The starting design is an antibody Fv modelled against a T9SS type A sorting domain-containing protein from Formosa undariae, possibly just one domain of that protein. Every structure and outcome described here is computed, and none is measured.

Target sequence: PVPAKNTLNIKGITKDTTVQIYNITGALVQSTAIRVNAAAIDTSSLNSGIYFIKIENTVKKFVINK

Starting design: VH: QVQLQESGPGLVKPSETLSLTCTVSGGSLSGDYAFWGWIRQPPGKGLEWIGSISYEGWAAYNPSLKSRVTISVDTSKNQFSLKMNSMTAADTAVYYCARLTMSYSVSGGSLQLNPDTYWGQGTLVTVSS VL: QSALTQPPSVSGAPGQRVAISCTGSSANIGAGNPVHWYQQLPRTAPKLLIYGTSNRPSGVPDRFSGSQSGTSASLVITGLQPEDEADYFCQSVDNSLGGMVFGTGTKVTVL

Backbone model:
């Protein structure tokens, strides 16, 4: 998987929902409302590191490397 | 079965740098949800998280300590380490290393510790006057 | 805030019930972040006693229970035993600090 910088690409958004991003301690560092068919999340405010993105009931690990 | 052992000097002079190593046995550093932490406890006082690091080398730090702390990992030795600059008497504490294993709870909707979380025995570090 | 607030001490006779409060803020417990509890016997490392607010690891007796509401959490010990005399710390995650925060600690004394 390609590390993100200012944008994280996403797929499979079938309804309006909220995306939550956690750091390695489990702290919620970003919460963003998104629309059905959204293709990207703005991650420009996140520092380099490992994060976990929660969309509905799915959690995935991703990396920001700036 | 995972075991953690802190090693390093028990005495540090004021203004100097503390260097501690945690050696991990009975398991590997690798894992998407295992984070390797340093936590300290001044004598008779509470616990303070210093920072955590992933096996890939991505660290998070307590903001109050971040300017003088570096955590690193050496996967070839199955070790992770702490360096803390500019030590003062206030930094006298027992220093613990820990395996902080996280899981996502569907019912709670959050990333949380799970029982596969282990602490080392701790090592007392005294900053001499 | 860099610490969760706990009473400094609580006490009870053997067999009694004690409760330990853990008060945080909207950035940690009030944000719905789970609360973990540790038991620390003298001169030993903390031991995970409750994780995810209310779950007991294997080997922890069911007389220990945890709960969370609003900006606070509680650890309850029923059927208090002499071996329960220890320090107890709560721990959560603070979203505004981006890290772990611990409670100030409570000494449980068994009379």
């Amino acid at each position: 998987p390609v590390p993100a910088k200012n944008t994280l690409n996403i797929k499979g958004i079938t309804k309006d929902t909220t995306v939550q991003i956690y750091n390695i301690t489990g702290a919620l560092v970003q919460s963003t409302a998104i629309r059905v068919n959204a293709a990207a999340i703005d991650t420009s405010s996140l520092n380099s590191g490992i994060y976990f993105i929660k969309i509905e009931n799915t959690v995935k690990k991703f990396v920001i490397n700036k | 079965q995972v075991q953690l052992q802190e090693s390093g000097p028990g005495l540090v002079k004021p203004s100097e740098t503390l260097s501690l190593t945690c050696t991990v046995s009975g398991g590997s550093l690798s894992g998407d949800y295992a984070f390797w932490g340093w936590i300290r406890q001044p004598p008779g006082k509470g616990l303070e998280w210093i920072g955590s690091i992933s096996y890939e080398g991505w660290a998070a730090y307590n903001p109050s300590l971040k300017s003088r702390v570096t955590i690193s990992v050496d996967t070839s030795k199955n070790q992770f380490s702490l360096k803390m600059n500019s030590m003062t008497a206030a930094d006298t504490a027992v220093y613990y290393c820990a395996r902080l294993t996280m899981s996502y709870s569907v019912s709670g909707g959050s990333l949380q510790l799970n029982p596969d979380t282990y602490w080392g025995q701790g090592t007392l570090v005294t900053v001499s006057s | 805030q860099s610490a969760l607030t706990q009473p400094p001490s609580v006490s009870g006779a053997p067999g009694q019930r004690v409760a330990i409060s853990c008060t945080g803020s909207s950035a940690n417990i009030g944000a719905g972040n789970p609360v973990h509890w540790y038991q620390q016997l003298p001169r030993t490392a903390p031991k995970l006693l409750i994780y995810g607010t209310s779950n007991r690891p294997s080997g922890v007796p069911d007389r220990f229970s945890g709960s969370q509401s609003g900006t606070s959490a509680s650890l309850v010990i029923t059927g208090l035993q002499p071996e329960d005399e220890a320090d107890y710390f709560c721990q959560s995650v603070d979203n505004s600090l981006g890290g772990m925060v611990f409670g100030t600690g409570t000494k449980v004394t068994v009379l």

Numbering runs sequentially along each chain. Binder residues are marked HC (heavy chain) or LC (light chain), and unmarked residues belong to the target.

The heavy chain covers a strand surface bearing Ile50, Phe52 and Val59, with salt bridges to Lys61. Both chains meet the target loop from Asn23 to Leu28. Each candidate is made from the running best and compared with it, and its mutations are kept only if it ranks higher.

## Candidate 1

Q: HC Phe35 in CDR-H1 rests against the target's Ile24 and Phe52. What does HC F35E do?

A: The candidate ranks far lower, and the model cannot place the binder with confidence. A likely cause is the exchange of an aromatic ring for a charge that these nonpolar neighbours cannot compensate.

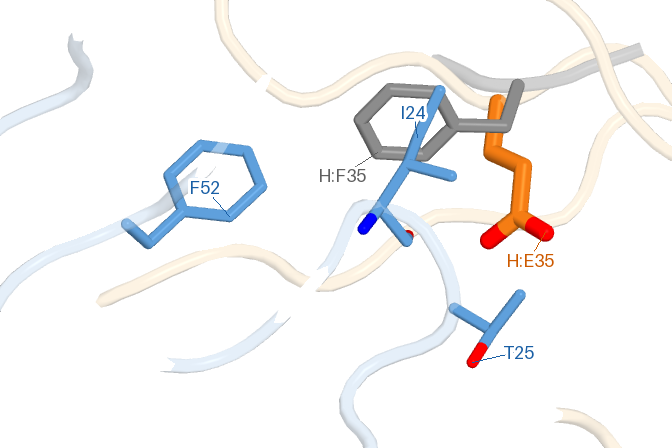
HC F35E near the target's Ile24, Thr25 and Phe52, with the old side chain gray, the new one orange and target residues blue. The close-ups each come from a single predicted structure, whose polar contacts are dashed; the discussion ignores those that don't recur across predictions.

## Candidate 2

Q: LC Val93 in CDR-L3 lies against Gly26 and Ala27. How does LC V93I fare?

A: Predicted affinity is about the same. Isoleucine touches Thr25 and Ala27, so the slightly longer side chain seems to shift the contact along the loop without improving it.

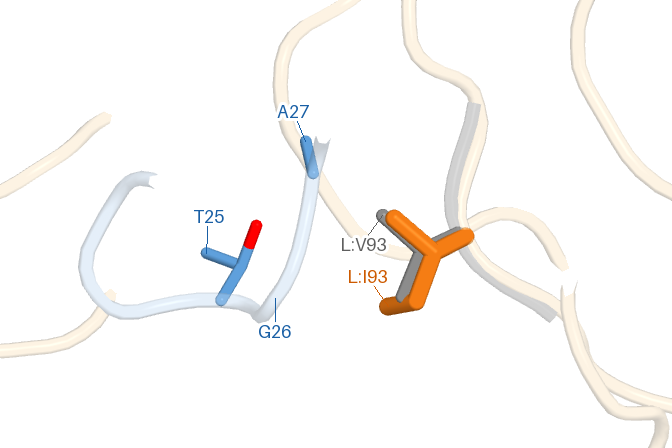
LC V93I beside the target's Thr25, Gly26 and Ala27.

## Candidate 3

Q: HC Tyr104 in CDR-H3 contacts Val59. What follows from HC Y104W?

A: It is predicted to boost binding, and this candidate becomes the running best. Tryptophan keeps Val59 and also reaches Tyr22 and Phe52. Its larger ring system probably covers more of this hydrophobic patch.

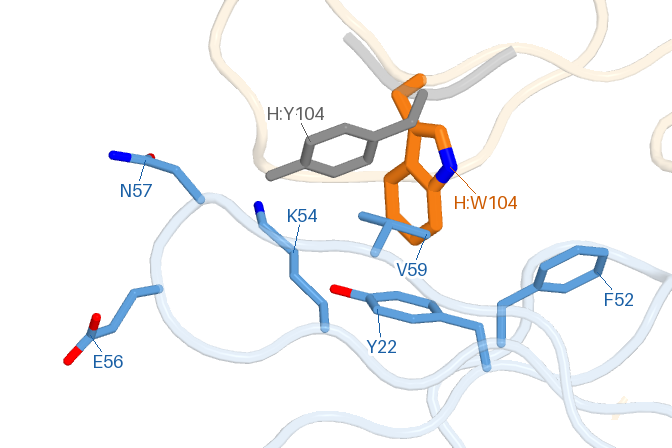
HC Y104W with target residues including Tyr22, Phe52, Lys54 and Val59.

## Candidate 4

Q: HC Ser52 in CDR-H2 grazes Ile24, while LC Asn95 in CDR-L3 leans on Leu28 and hydrogen-bonds to its backbone. What about HC S52G/LC N95Q?

A: Computed binding goes down sharply. Glutamine keeps the Leu28 interactions, but glycine has no lasting contact. HC Phe35 and HC Leu111 both leave Phe52, the former gaining Thr25 and the latter also trading Gly26 for Lys54 and Val59. Disturbed packing around Phe52 may be the cost, though either mutation could cause it.

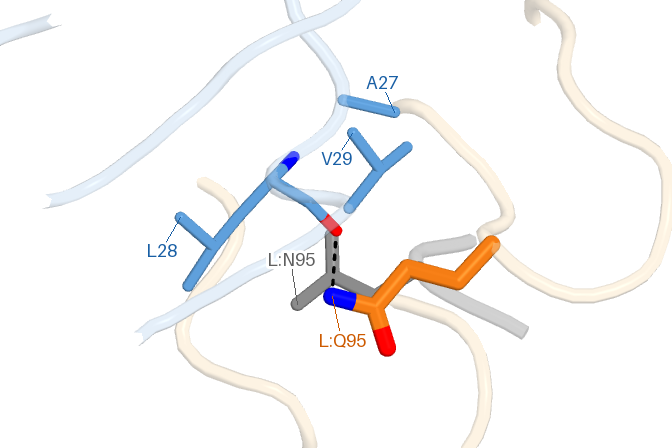
LC N95Q beside the target's Ala27, Leu28 and Val29.

## Candidate 5

Q: HC Asp32 in CDR-H1 forms a salt bridge with Lys61, and HC Trp104 covers Tyr22, Phe52 and Val59. Where does HC D32I/W104S rank?

A: It ranks far lower. Isoleucine still touches Lys61 but cannot pair with its charge, and serine only brushes Val59. New contacts from HC Val106 to Lys54 and HC Leu111 to Tyr22 do not make up the difference. Both the lost charge and the lost ring plausibly contribute.

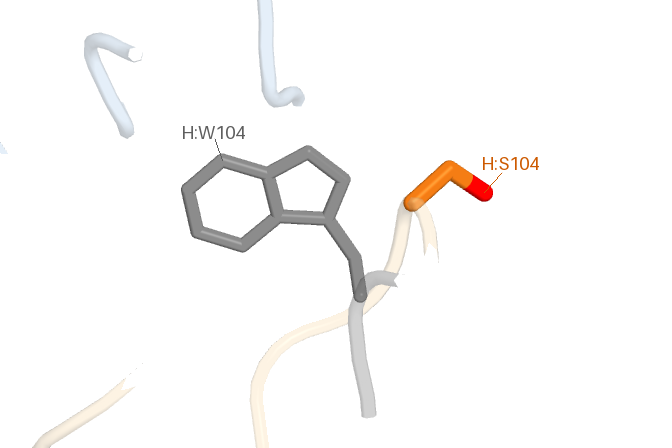
HC W104S, with the old binder laid onto the new pose and no target residue near enough to draw.

## Candidate 6

Q: HC Trp58 in CDR-H2 spans Ser48, Gly49, Ile50, Val63 and Asn65. What is the effect of HC W58Y?

A: Computed binding holds roughly steady. Tyrosine retains Gly49, Ile50 and Val63, which suggests that the contacts with polar Ser48 and Asn65 add little.

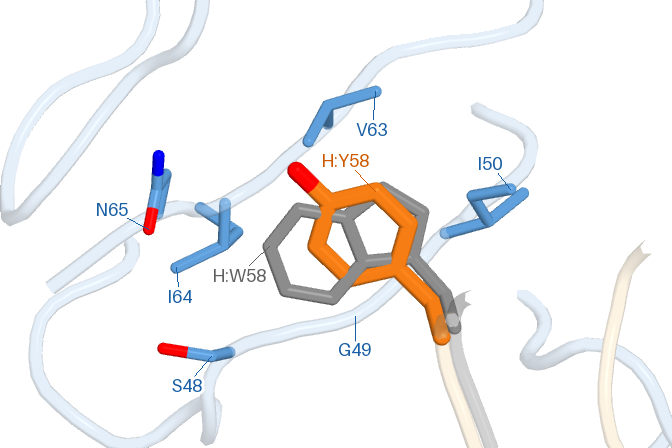
HC W58Y with the target's Ser48 to Ile50 and Val63 to Asn65.

## Candidate 7

Q: HC Gly108 in CDR-H3 skims Lys54, and LC Val93 sits on Ala27. What happens with HC G108E/LC V93H?

A: Predicted affinity falls steeply, and no reliable pose emerges. Histidine may be too bulky or polar for the space beside the target loop, or the new charge may unsettle CDR-H3. The pair does not tell these possibilities apart.

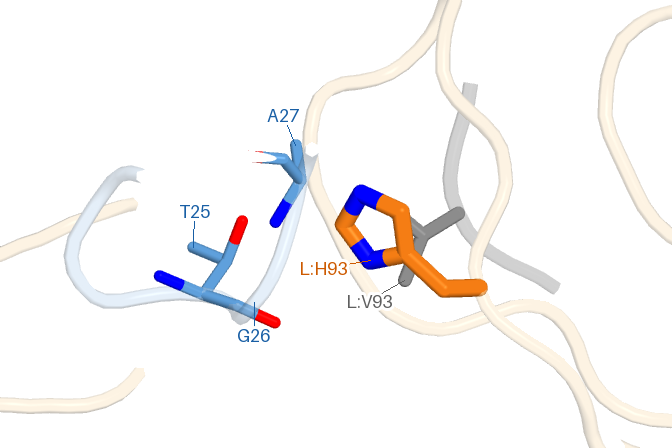
LC V93H near the target's Thr25, Gly26 and Ala27.

## Candidate 8

Q: HC Tyr33 in CDR-H1 meets Phe52, and HC Ser54 in CDR-H2 is just within reach of Ile50. How does HC Y33M/S54N compare?

A: The ranking hardly moves. Methionine keeps Phe52 and asparagine settles against Ile50, while HC Phe35 loses Phe52 and HC Glu56 loses its salt bridge to Lys61. Gains may offset losses, or those particular contacts may be dispensable here.

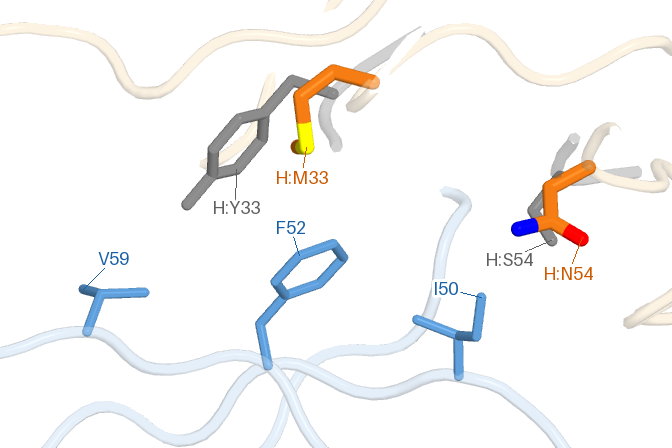
HC Y33M/S54N with the target's Ile50, Phe52 and Val59.

## Candidate 9

Q: HC Trp104 lies across Tyr22, Phe52 and Val59, whereas HC Asn114, also in CDR-H3, has no stable target contact. What does HC W104Y/N114S bring?

A: The pair is predicted to diminish binding. Tyrosine touches Lys54 and Val59 but misses the aromatic residues, and serine stays clear of the target. HC Leu111 exchanges Gly26 for Tyr22, and the HC Gly109 backbone bonds to Lys54. Since tryptophan outranks tyrosine in candidate 3, the reversion is the likelier cause.

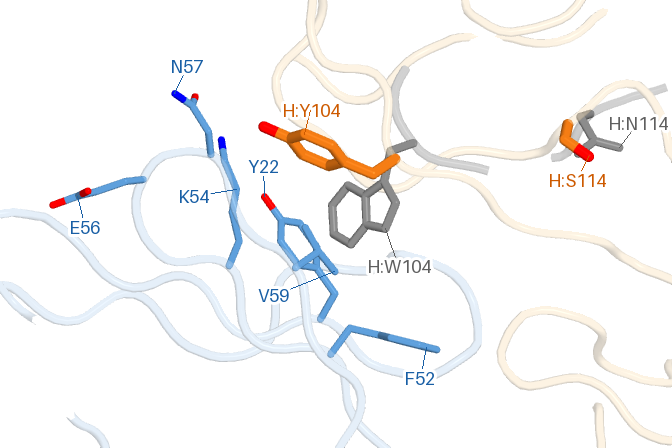
HC W104Y/N114S with target residues including Tyr22, Phe52, Lys54 and Val59.

## Candidate 10

Q: HC Phe35 contacts Ile24 and Phe52, and LC Asn95 bonds to the Leu28 backbone. How does HC F35L/LC N95A turn out?

A: Computed binding goes far down, leaving no trustworthy pose. Leucine is hydrophobic but lacks the flat ring, and alanine has no side-chain group for hydrogen bonding. Either change, or both, could be responsible.

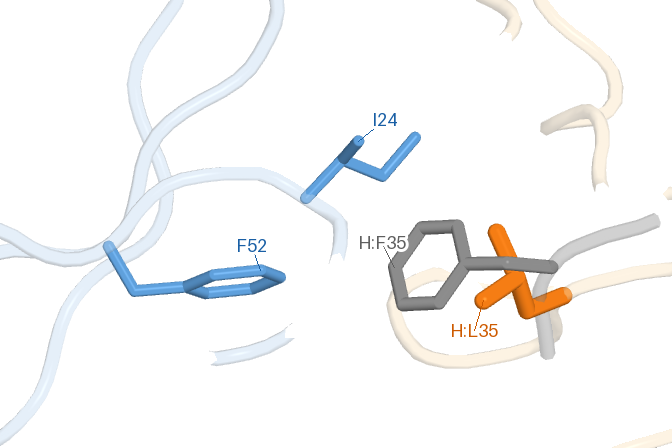
HC F35L near the target's Ile24 and Phe52.

## Candidate 11

Q: HC Gly108 makes only glancing contact with Lys54. What comes of HC G108S?

A: Predicted affinity is essentially unchanged. Serine finds no steady partner, although the HC Gly109 backbone bonds to Lys54 and HC Ser110 meets Tyr22. The loop appears able to adjust to a small side chain here.

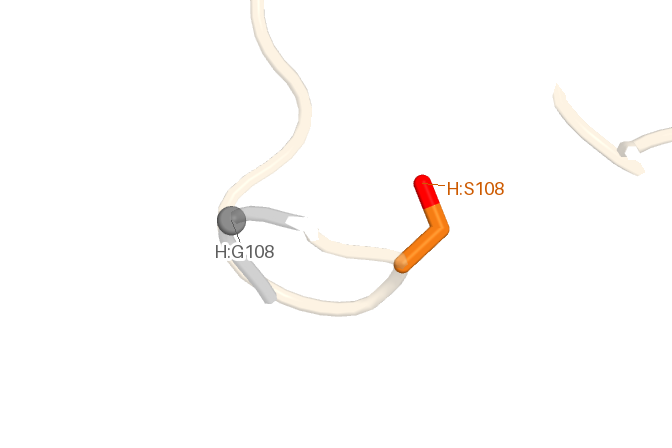
HC G108S, with the old binder overlaid on the new pose and no target residue close enough to show.

## Candidate 12

Q: HC Gly109 in CDR-H3 hydrogen-bonds to Tyr22 through its backbone. Where does HC G109L land?

A: It ranks lower. The bond disappears and leucine merely grazes Lys54. HC Trp104 loses Tyr22, HC Leu111 loses Gly26 and HC Ala60 loses Ile24, though HC Met102 gains Gly26 and Phe52. Glycine may permit a backbone shape or close approach that leucine cannot.

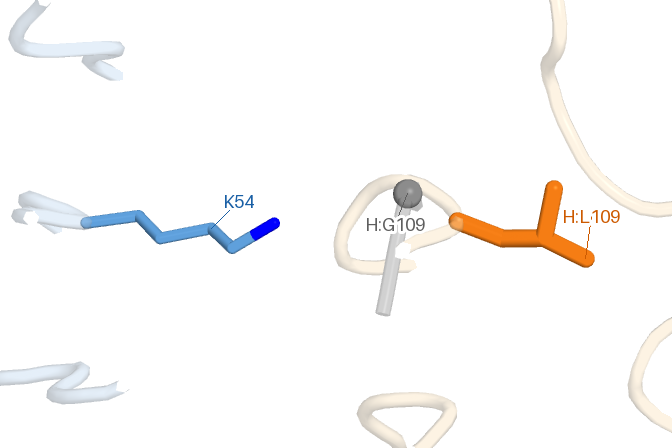
HC G109L beside the target's Lys54.

## Candidate 13

Q: HC Gly108 skims Lys54, and LC Gly99 in CDR-L3 lightly touches Thr25 and Ala27. What does HC G108Y/LC G99S do?

A: Computed binding stays about level. Tyrosine makes no lasting contact, and serine keeps the same light touch. HC Gly109 bonds to Lys54, HC Ser110 meets Tyr22 and LC Met100 reaches Thr25. HC position 108 evidently has room for a ring, so size alone is unlikely to explain candidate 7.

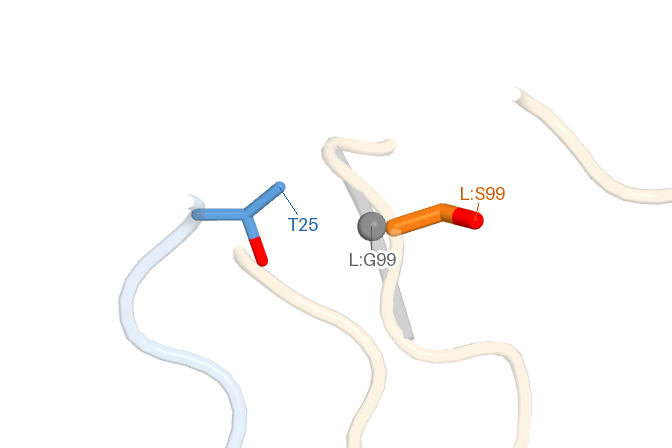
LC G99S beside the target's Thr25.

## Candidate 14

Q: HC Trp58 stretches over Ser48, Gly49, Ile50, Val63 and Asn65. How does HC W58L perform?

A: It ranks about the same. Leucine holds only Gly49 and Ile50, and HC Met102 picks up Thr25. Together with the tyrosine result, this suggests that covering Gly49 and Ile50 is enough, even without a ring.

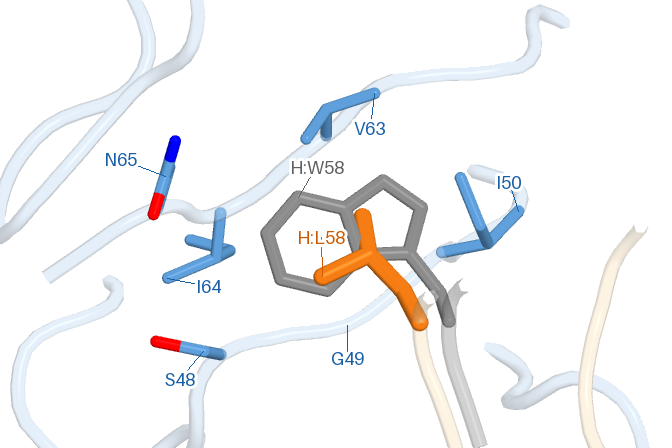
HC W58L with the target's Ser48 to Ile50 and Val63 to Asn65.

## Candidate 15

Q: HC Glu56 in CDR-H2 pairs with Lys61, and HC Leu111 in CDR-H3 nestles against Gly26 and Phe52. What is the result of HC E56L/L111F?

A: Predicted affinity falls. The new leucine contacts Ile50 in place of the salt bridge, and phenylalanine adds Tyr22 to the earlier partners. Losing the charge may matter, but candidate 8 loses the same bridge without a penalty, so crowding by the ring is also possible. The contacts do not settle it.

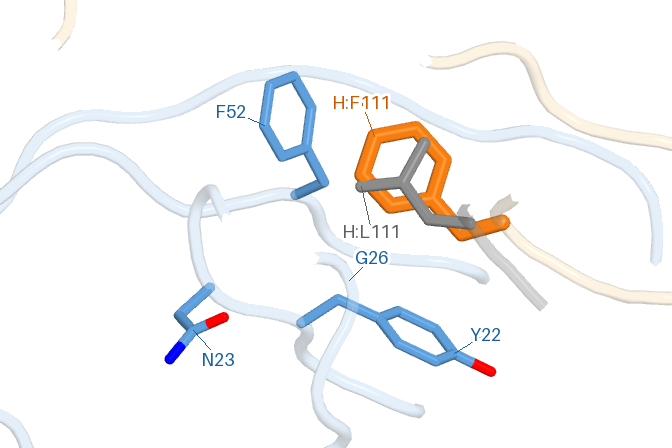
HC L111F with the target's Tyr22, Asn23, Gly26 and Phe52.

## Candidate 16

Q: HC Ala60 in CDR-H2 touches Ile24, and LC Gly99 brushes Thr25 and Ala27. What happens with HC A60L/LC G99A?

A: Computed binding goes up, and this becomes the running best, with HC Trp104 still in place. Leucine contacts Asn23 as well as Ile24, while alanine remains at the margin of Thr25 and Ala27. HC Met102 and LC Met100 both gain Thr25. Closer packing around the target loop is a plausible reason, but neither mutation is tested alone.

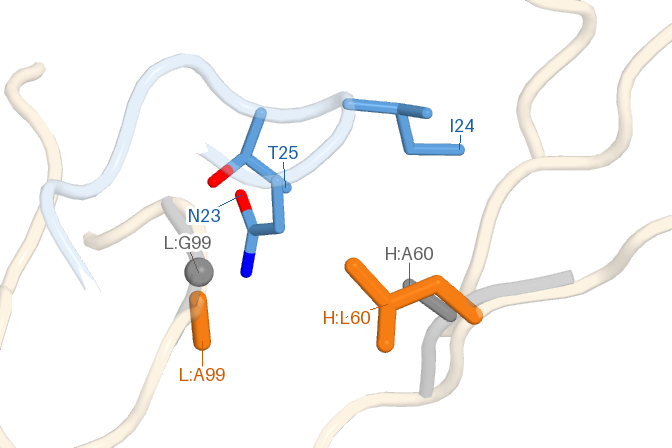
HC A60L/LC G99A with the target's Asn23, Ile24 and Thr25.

## Candidate 17

Q: HC Phe35 sits against Ile24 and Phe52. How does HC F35I compare?

A: It is predicted to diminish binding. Isoleucine keeps Ile24 but no longer reaches Phe52. With glutamate and leucine also appearing in lower-ranked candidates, the ring's size and shape seem to matter beyond hydrophobicity alone.

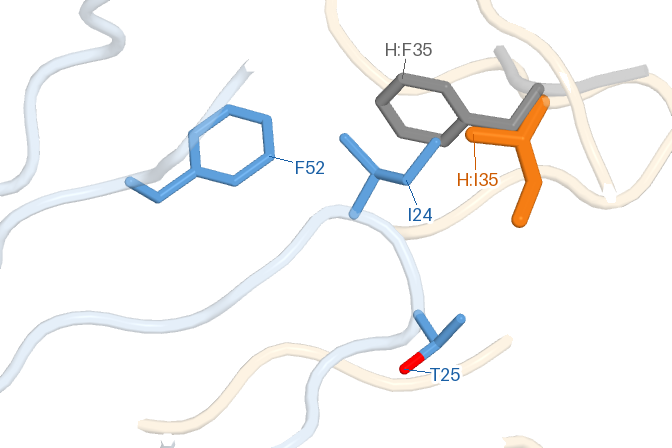
HC F35I with the target's Ile24, Thr25 and Phe52.

## What the predictions favor

The overall best is candidate 16, carrying HC A60L/Y104W and LC G99A. It ranks far higher than the starting design, and its interface is predicted with confidence.

Final design: VH: QVQLQESGPGLVKPSETLSLTCTVSGGSLSGDYAFWGWIRQPPGKGLEWIGSISYEGWALYNPSLKSRVTISVDTSKNQFSLKMNSMTAADTAVYYCARLTMSWSVSGGSLQLNPDTYWGQGTLVTVSS VL: QSALTQPPSVSGAPGQRVAISCTGSSANIGAGNPVHWYQQLPRTAPKLLIYGTSNRPSGVPDRFSGSQSGTSASLVITGLQPEDEADYFCQSVDNSLGAMVFGTGTKVTVL

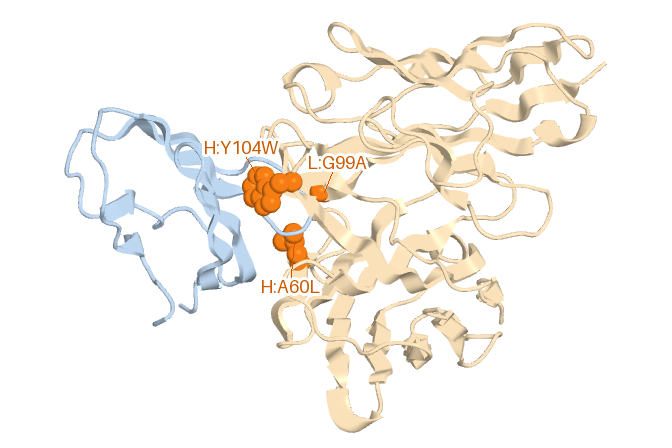
The whole final complex, with the target pale blue, the binder pale orange and side chains that differ from the start as orange spheres.

The predictions favor broad hydrophobic cover of the target's Tyr22, Phe52 and Val59, best supplied by tryptophan at HC 104. Phenylalanine at HC 35 links Phe52 to Ile24, and glycine at HC 109 supports a backbone bond to Tyr22. Around Asn23 to Ala27, they favor leucine at HC 60 combined with alanine at LC 99, and valine or isoleucine at LC 93.

HC Asp32 and HC Glu56 facing Lys61, HC Leu111 on Phe52 and LC Asn95 at the Leu28 backbone are sensible to keep, though the evidence comes only from paired mutations. There is more freedom at HC 58, which accepts tryptophan, tyrosine or leucine, and at HC 108, which accepts glycine, serine or tyrosine.

The predictions argue against a charged or aliphatic residue at HC 35, a smaller residue at HC 104 and a bulky one at HC 109, and against the pairs HC S52G/LC N95Q and HC G108E/LC V93H.